User: The target is a PRC-barrel domain protein: MNAVEPVGLVRLDDTDLVLARSEDDVRGVTVTDSGGEEIGKVSSLFVDAEERRVRLVEVASGGLLGLGKEHRLIPVDAIVDVTEEKVVVGRTRDEIAEAPGYDPDLKEAQPPQYYDELYGYYGMSPFWSAGYRSPNYPFR

The starting antibody Fv, numbered sequentially along each chain, is: VH: QVQLVQSGAEVKKPGASVKVSCKAFGYTFTSGGIHWVRQAPGQGLEWVGWIRPANGNTNYAQKFQGRVTMTRDTSISTAYMELSRLRSDDTAVYYCARLSSDNPESAIWGQGTMVTVSS VL: DIQMTQSPSSVSASVGDRVTIACRASESISSKLNWYQQRPGKAPQLLIYAASSLQSGVPSRFSGSGSGTDFTLTINSLQPEDFATYYCQQEYSSSRTFGGGTKLEIK

Here is the predicted structure of the unmutated complex.
């Protein structure tokens, strides 16, 4: 079975890329879980370089999840609401804490299996799959 | 006390620009959006656009696209709206406001800034 | 932008009357609708949010209902301070379009 790689994924903070929709830029916004508990802030965005649309939100917990310096990448498909004050993930705090971790200090790209595991964990269709359509967050 | 305080009234000629300021007090400036809403004399409320102070992201009403620029300075908790190529039908009171229902206790409006455009 | 249609544009009523104001959205906005009161010469004030939730300090004679595209604001037993202009406003999209307003005048 051949691994399917996420083509053209870039971390927004590491590029001069401009998002196709400026309203998709939710960096600095507080992230809450499905029960309204704060889990961190959006530290960066992972973007498809061709469409310039956000695929994953990088969340820095600041210790709120008990994760030390690890971040979490959350597929945009798992976001259920974006307001002026918060990004709401459709999972509990504990579920997000158990997701595959992301270390922002690692210089090596994540292996393709990481992204397969991440999307599998959330039960979401991968953005690199045939027929994928970006959701129109931040306002659903 | 949560408060938005706006700059004073302006009189401008057609073709000029105006920049209105909105200083926030009593809350974390970056926690929610700042909206700009105008009201021409005897008319209803018209949404102009908003800015997310946390990252500077903006969204403008289609009618104002290309003529309005919204900015902020987080170091002084102040948002700005600049409207260019003014015409007489831009005469209005311009309000800044927090419109979010996420924290309704902090849903507040500035006092308004009258902008008069006349030849 | 989502269009918000408000009716009536004005209404005359007496103290003690019951008044109903309608607001219709051009597409479903779920319950993401707010109502504002504006007294002459003053900035608007939030009255109701999320279609039916009263803002702190708002008298219980005010109520809101509806979801989807059709919403109402009801004022029971009008008081002198209720004579003002009322606006609905959607919070469903990134824009924040307002209805055209309903001016409530004393008879």
């Amino acid at each position: 079975m051949n691994a399917v790689e996420p083509v053209g994924l870039v971390r927004l903070d590491d590029t001069d890329l401009v998002l196709a929709r400026s309203e998709d830029d939710v960096r600095g916004v507080t992230v809450t879980d499905s029960g309204g508990e704060e889990i961190g802030k959006v530290s960066s965005l992972f973007v498809d370089a061709e469409e310039r649309r956000v695929r994953l939100v990088e969340v820095a917990s600041g210790g709120l999840l008990g994760l030390g310096k690890e971040h979490r990448l959350i597929p945009v498909d798992a976001i259920v609401d974006v307001t002026e004050e918060k990004v709401v993930v459709g999972r509990t705090r504990d579920e997000i804490a158990e997701a595959p971790g992301y270390d922002p200090d690692l210089k090596e790209a994540q292996p393709p299996q990481y992204y397969d595991e991440l999307y599998g964990y959330y039960g979401m269709s991968p953005f690199w799959s045939a027929g994928y359509r970006s959701p129109n967050y931040p306002f659903r | 006390q949560v408060q938005l305080v706006q700059s004073g009234a302006e009189v401008k000629k057609p073709g000029a620009s105006v920049k209105v300021s909105c200083k926030a007090f009593g809350y974390t400036f970056t926690s929610g959006g700042i909206h700009w809403v105008r009201q021409a004399p005897g008319q209803g409320l018209e949404w102009v656009g908003w800015i997310r102070p946390a990252n500077g992201n903006t969204n403008y009403a289609q009618k104002f696209q290309g003529r309005v620029t919204m900015t902020r300075d987080t170091s002084i908790s102040t948002a700005y709206m600049e409207l260019s190529r003014l015409r007489s039908d831009d005469t209005a009171v311009y309000y800044c406001a927090r419109l979010s229902s996420d924290n309704p206790e902090s849903a507040i409006w500035g006092q308004g800034t009258m902008v008069t455009v006349s030849s | 932008d989502i269009q918000m249609t408000q009716s009536p544009s004005s209404v005359s009523a007496s103290v003690g009357d019951r008044v109903t104001i309608a607001c219709r959205a051009s597409e479903s906005i779920s319950s993401k609708l707010n109502w504002y009161q504006q007294r002459p010469g003053k900035a608007p004030q939030l009255l109701i949010y999320a279609a039916s939730s009263l803002q702190s300090g708002v008298p219980s004679r005010f109520s809101g209902s509806g979801s989807g595209t059709d919403f109402t604001l009801t004022i029971n037993s009008l008081q002198p301070e209720d004579f003002a202009t009322y606006y609905c406003q959607q919070e469903y999209s990134s824009s924040r379009t307002f209805g055209g307003g309903t001016k409530l005048e004393i008879k």

All structures and outcomes here are computed predictions, and nothing has been measured.

Is heavy-chain Gly32 to Ser likely to strengthen binding?

Expert: No, it is predicted to be neutral. In CDR-H1, Gly32 only grazes target Glu84 and Glu85, whereas serine rests against Glu85 and hydrogen-bonds to it. The added bond brings no evident benefit, so the starting design remains the running best.

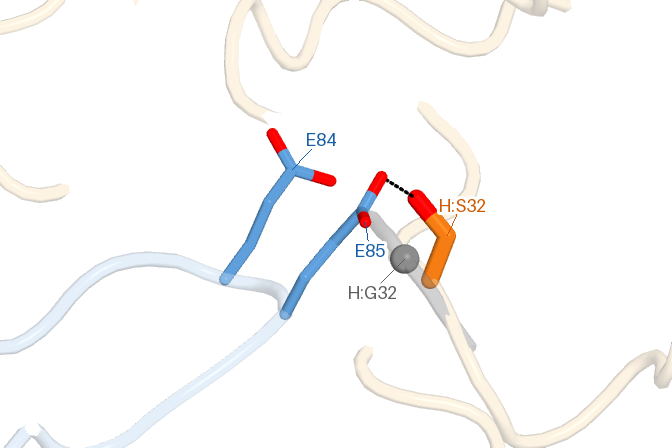
Heavy-chain Gly32 to Ser, with the old residue in gray, the new one in orange and target Glu84 and Glu85 in blue. Throughout, dashed lines are the polar contacts of just the one model drawn; the description keeps to bonds found in a majority of the models.

User: What would you expect heavy-chain Ala54 to Val to do to binding, if anything?

Expert: Strengthen it, according to the prediction. Ala54 in CDR-H2 just reaches target Arg27 and Gly28, while valine packs against Gly28. Glycine leaves its backbone accessible, and the larger, branched side chain probably covers that surface better. This design becomes the running best.

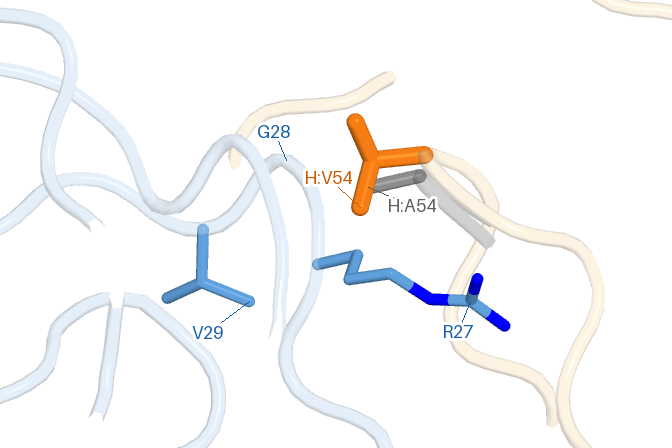
Heavy-chain Ala54 to Val beside target Arg27, Gly28 and Val29.

User: Would heavy-chain Ser31 to Ala be considered an affinity-maturing mutation?

Expert: No, predicted affinity stays flat. With either side chain, this CDR-H1 position has only marginal contact with target Glu84 and Glu85, so the hydroxyl appears to contribute little. Ser31 stays.

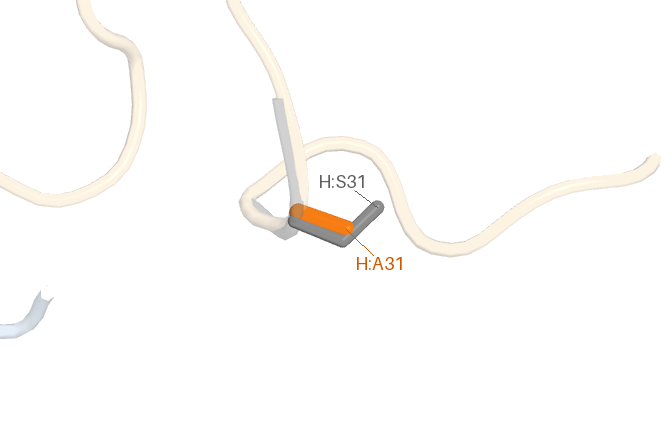
Heavy-chain Ser31 to Ala, with no target residue near enough to be drawn.

User: Is heavy-chain Arg52 to Ala neutral as far as binding goes?

Expert: No, it is predicted to be highly detrimental. Arg52 in CDR-H2 lies against target Val29 and Glu84 and hydrogen-bonds to the Glu84 backbone. With alanine, the antibody cannot be placed reliably on the target. A methyl group offers neither arginine's reach nor its hydrogen-bond donors, so the mutation probably removes an anchor. Arg52 is kept.

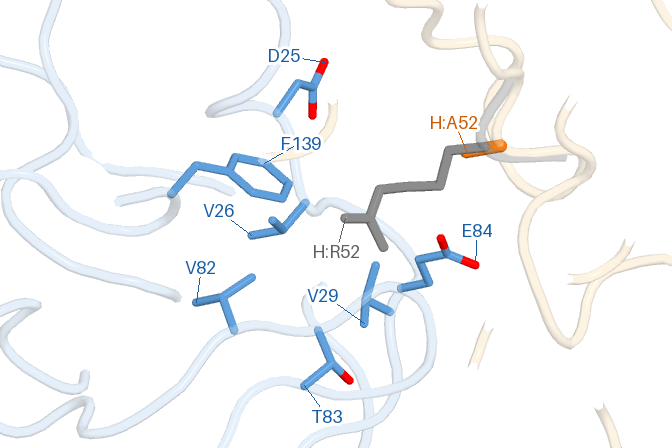
Heavy-chain Arg52 to Ala, laid onto the earlier design's pose, among target residues including Val29, Thr83 and Glu84.

User: Is light-chain Ser93 to Asp likely to strengthen binding?

Expert: No, the expected effect is neutral. Serine and aspartate both sit at the fringe of target Arg140 from this CDR-L3 position. Elsewhere, light-chain Glu27 gains a salt bridge to Arg140 and heavy-chain Asp102 bonds to the backbone of target Glu85, while light-chain Arg96 stops packing against target Glu84. These shifts give no net advantage, and Ser93 stays.

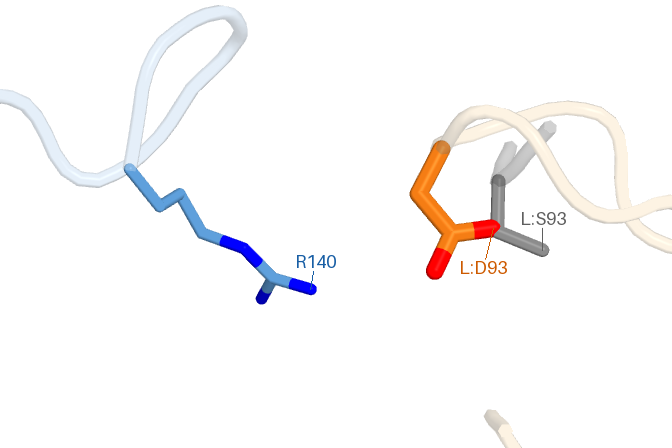
Light-chain Ser93 to Asp near target Arg140.

User: What would you expect from heavy-chain Gly33 to Met?

Expert: Stronger predicted binding. Gly33 in CDR-H1 hardly contacts target Glu84 in the running best, but methionine packs against it, plausibly filling empty space with a flexible, uncharged side chain. Heavy-chain Trp50 also shifts its packing from target Glu84 to Glu23, and heavy-chain Asp102 gains a hydrogen bond to the backbone of target Glu85, so the benefit may not be purely local. Met33 joins Val54 in the running best.

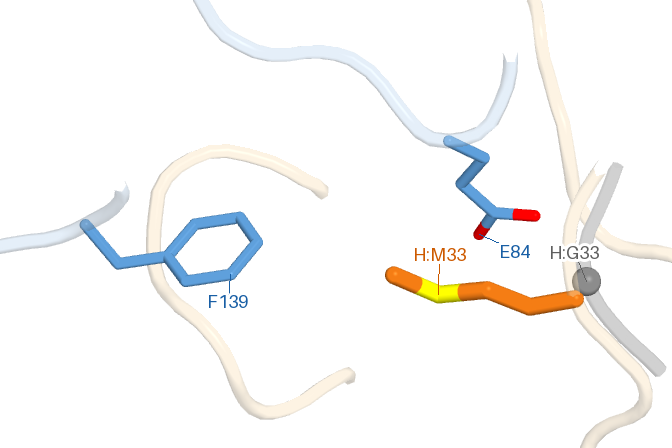
Heavy-chain Gly33 to Met with target Glu84 and Phe139.

User: Would light-chain Glu91 to Leu count as affinity-maturing?

Expert: Yes, it is predicted to mature affinity. Glu91 in CDR-L3 puts a negative charge close to target Glu84, while leucine is uncharged and only brushes it. Relief of repulsion is therefore a likelier explanation than new packing.

Heavy-chain Met33 also gains a backbone-to-backbone hydrogen bond with Glu84. The design improves even though heavy-chain Ser100 loses its packing against Glu84 and heavy-chain Asp102 loses its hydrogen bonds to target Thr83 and the Glu85 backbone. Leu91 is carried forward.

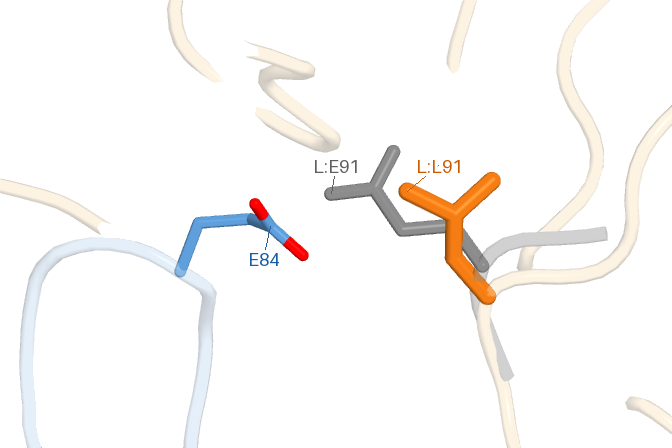
Light-chain Glu91 to Leu next to target Glu84.

User: Is heavy-chain Gly32 to Glu a neutral mutation?

Expert: Yes, it is neutral in the prediction. Where glycine made little contact, glutamate packs against target Glu85 but also brings a like charge close to it. The two effects may cancel, or this position may simply matter little, since serine is neutral too. Gly32 stays.

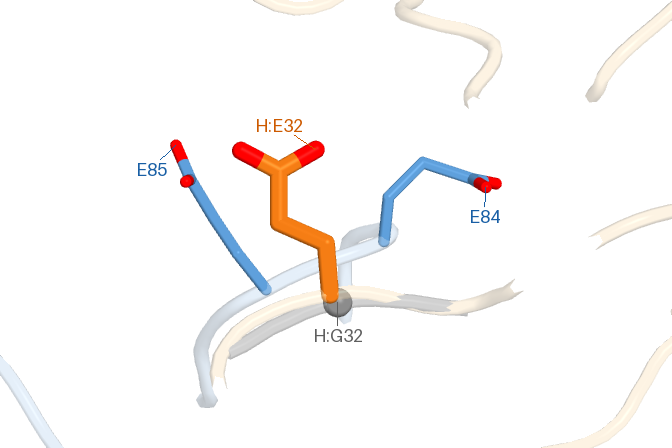
Heavy-chain Gly32 to Glu beside target Glu84 and Glu85.

User: Is heavy-chain Ser100 to Thr likely to tighten binding?

Expert: No, modelled binding is about the same. Ser100 in CDR-H3 now only skims target Glu84, and threonine's extra methyl group adds no firmer contact. The running best is unchanged.

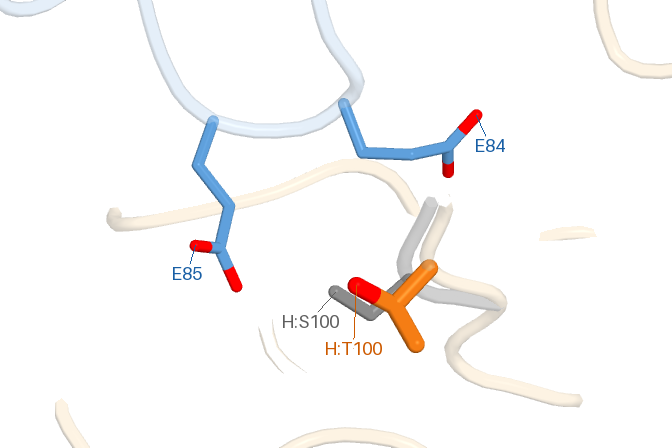
Heavy-chain Ser100 to Thr near target Glu84 and Glu85.

User: What, if anything, should light-chain Ser94 to Lys do to binding strength?

Expert: Probably nothing, going by the prediction. Ser94 in CDR-L3 already sits against target Glu23 and Phe139. Lysine keeps both contacts and adds a salt bridge to Glu23, but the cost of desolvating and ordering a long charged side chain may offset it. Ser94 is retained.

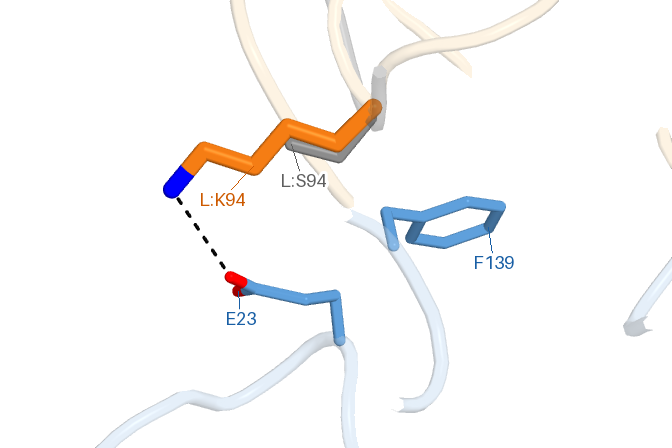
Light-chain Ser94 to Lys with target Glu23 and Phe139.

User: Would heavy-chain Asn55 to Ser mature affinity?

Expert: No, computed affinity stays level. Asn55 in CDR-H2 hydrogen-bonds to the backbone of target Asp25 and Arg27, whereas serine keeps only a glancing contact with Arg27. The contacts do not explain why losing those bonds costs so little. The running best keeps Asn55.

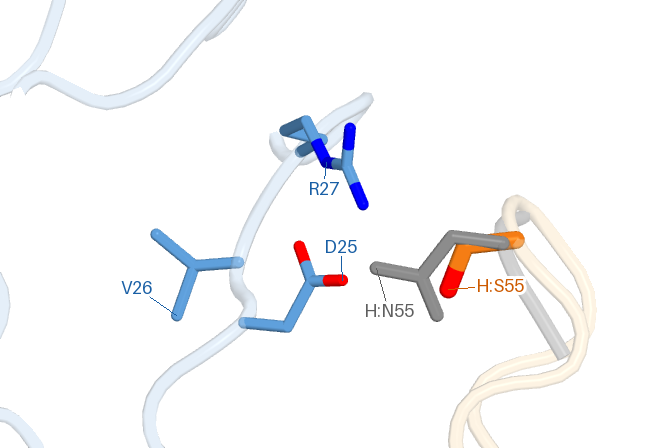
Heavy-chain Asn55 to Ser beside target Asp25, Val26 and Arg27.

User: Is heavy-chain Asn55 to Asp neutral for binding?

Expert: No, it is predicted to be severely detrimental, and no dependable bound arrangement emerges. Losing asparagine's bonds is unlikely to be the whole reason, because serine is tolerated. More probably, aspartate's negative charge is unfavorable beside the loop's backbone carbonyls and target Asp25. Asn55 stays.

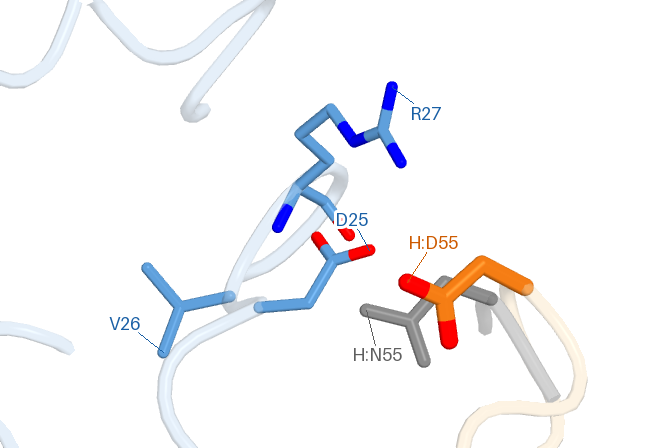
Heavy-chain Asn55 to Asp, laid onto the earlier design's pose, with target Asp25, Val26 and Arg27.

User: Is heavy-chain Asp102 to Ser likely to strengthen binding?

Expert: No, it is expected to be neutral. Asp102 in CDR-H3 leans on target Thr83, while serine has no consistent target contact. The backbone bond between heavy-chain Met33 and target Glu84 also disappears, suggesting that neither contact is essential. Asp102 remains.

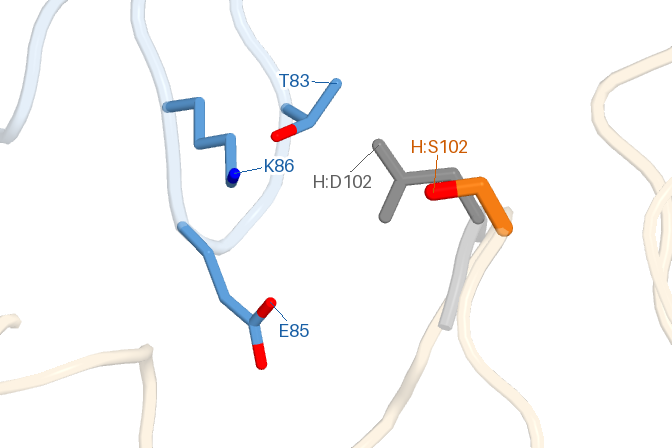
Heavy-chain Asp102 to Ser near target Thr83, Glu85 and Lys86.

User: What would you expect light-chain Tyr92 to Trp to do to binding?

Expert: Little or nothing, as modelled. Tyr92 in CDR-L3 packs against target Arg140, while the larger tryptophan lightly touches Asn136, Phe139 and Arg140. Diffuse contact may make up for the closer one, and Tyr92 stays.

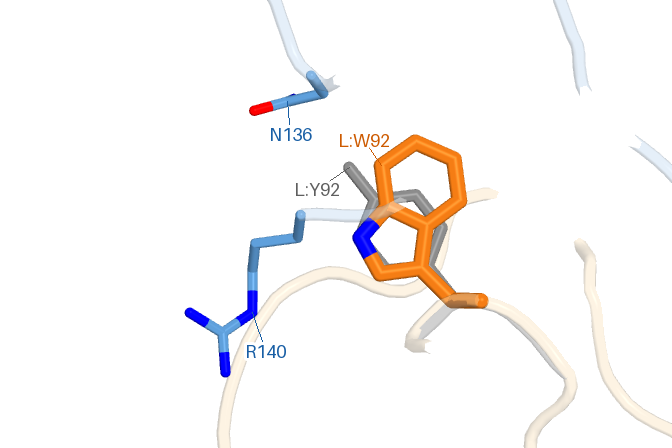
Light-chain Tyr92 to Trp with target Asn136 and Arg140.

User: Which design is best overall?

Expert: The one combining heavy-chain Ala54 to Val, heavy-chain Gly33 to Met and light-chain Glu91 to Leu. It is predicted to be far better than the start, and its interface is modelled with confidence.

Its sequence is: VH: QVQLVQSGAEVKKPGASVKVSCKAFGYTFTSGMIHWVRQAPGQGLEWVGWIRPVNGNTNYAQKFQGRVTMTRDTSISTAYMELSRLRSDDTAVYYCARLSSDNPESAIWGQGTMVTVSS VL: DIQMTQSPSSVSASVGDRVTIACRASESISSKLNWYQQRPGKAPQLLIYAASSLQSGVPSRFSGSGSGTDFTLTINSLQPEDFATYYCQQLYSSSRTFGGGTKLEIK

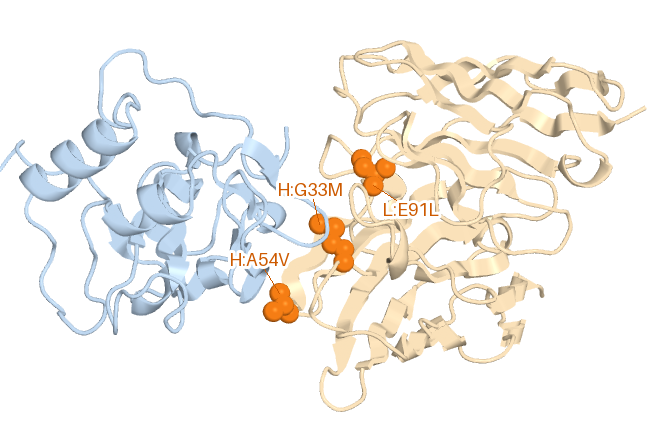
The whole final complex, with the target in pale blue, the antibody in pale orange and the side chains that differ from the start as orange spheres.

User: What does this target want from a binder?

Expert: The predictions favor a grip on two target loops. In one, Glu84 is held by a hydrogen bond from heavy-chain His35, a salt bridge from light-chain Arg96 and packing from heavy-chain Met33, with uncharged leucine preferred to glutamate at light-chain 91. Along the other loop and its adjoining strand, Asp25 to Val29, they favor a compact hydrophobic valine at heavy-chain 54 and a neutral polar residue at heavy-chain 55. Heavy-chain Arg52 spans the two regions, touching Val29 and bonding to the Thr83 backbone in the final design.

Around these, heavy-chain Trp50 lies against target Glu23 and Phe139, and light-chain Lys32 pairs with target Asp81. Their importance, like that of His35 and Arg96, is inferred from contacts alone.

The predictions argue against cutting heavy-chain Arg52 back to alanine, or placing an acid at heavy-chain 55 or light-chain 91. They give no reward for an extra hydrogen bond at heavy-chain 32 or a salt bridge at light-chain 94, and instead favor uncharged packing against target Gly28 and Glu84.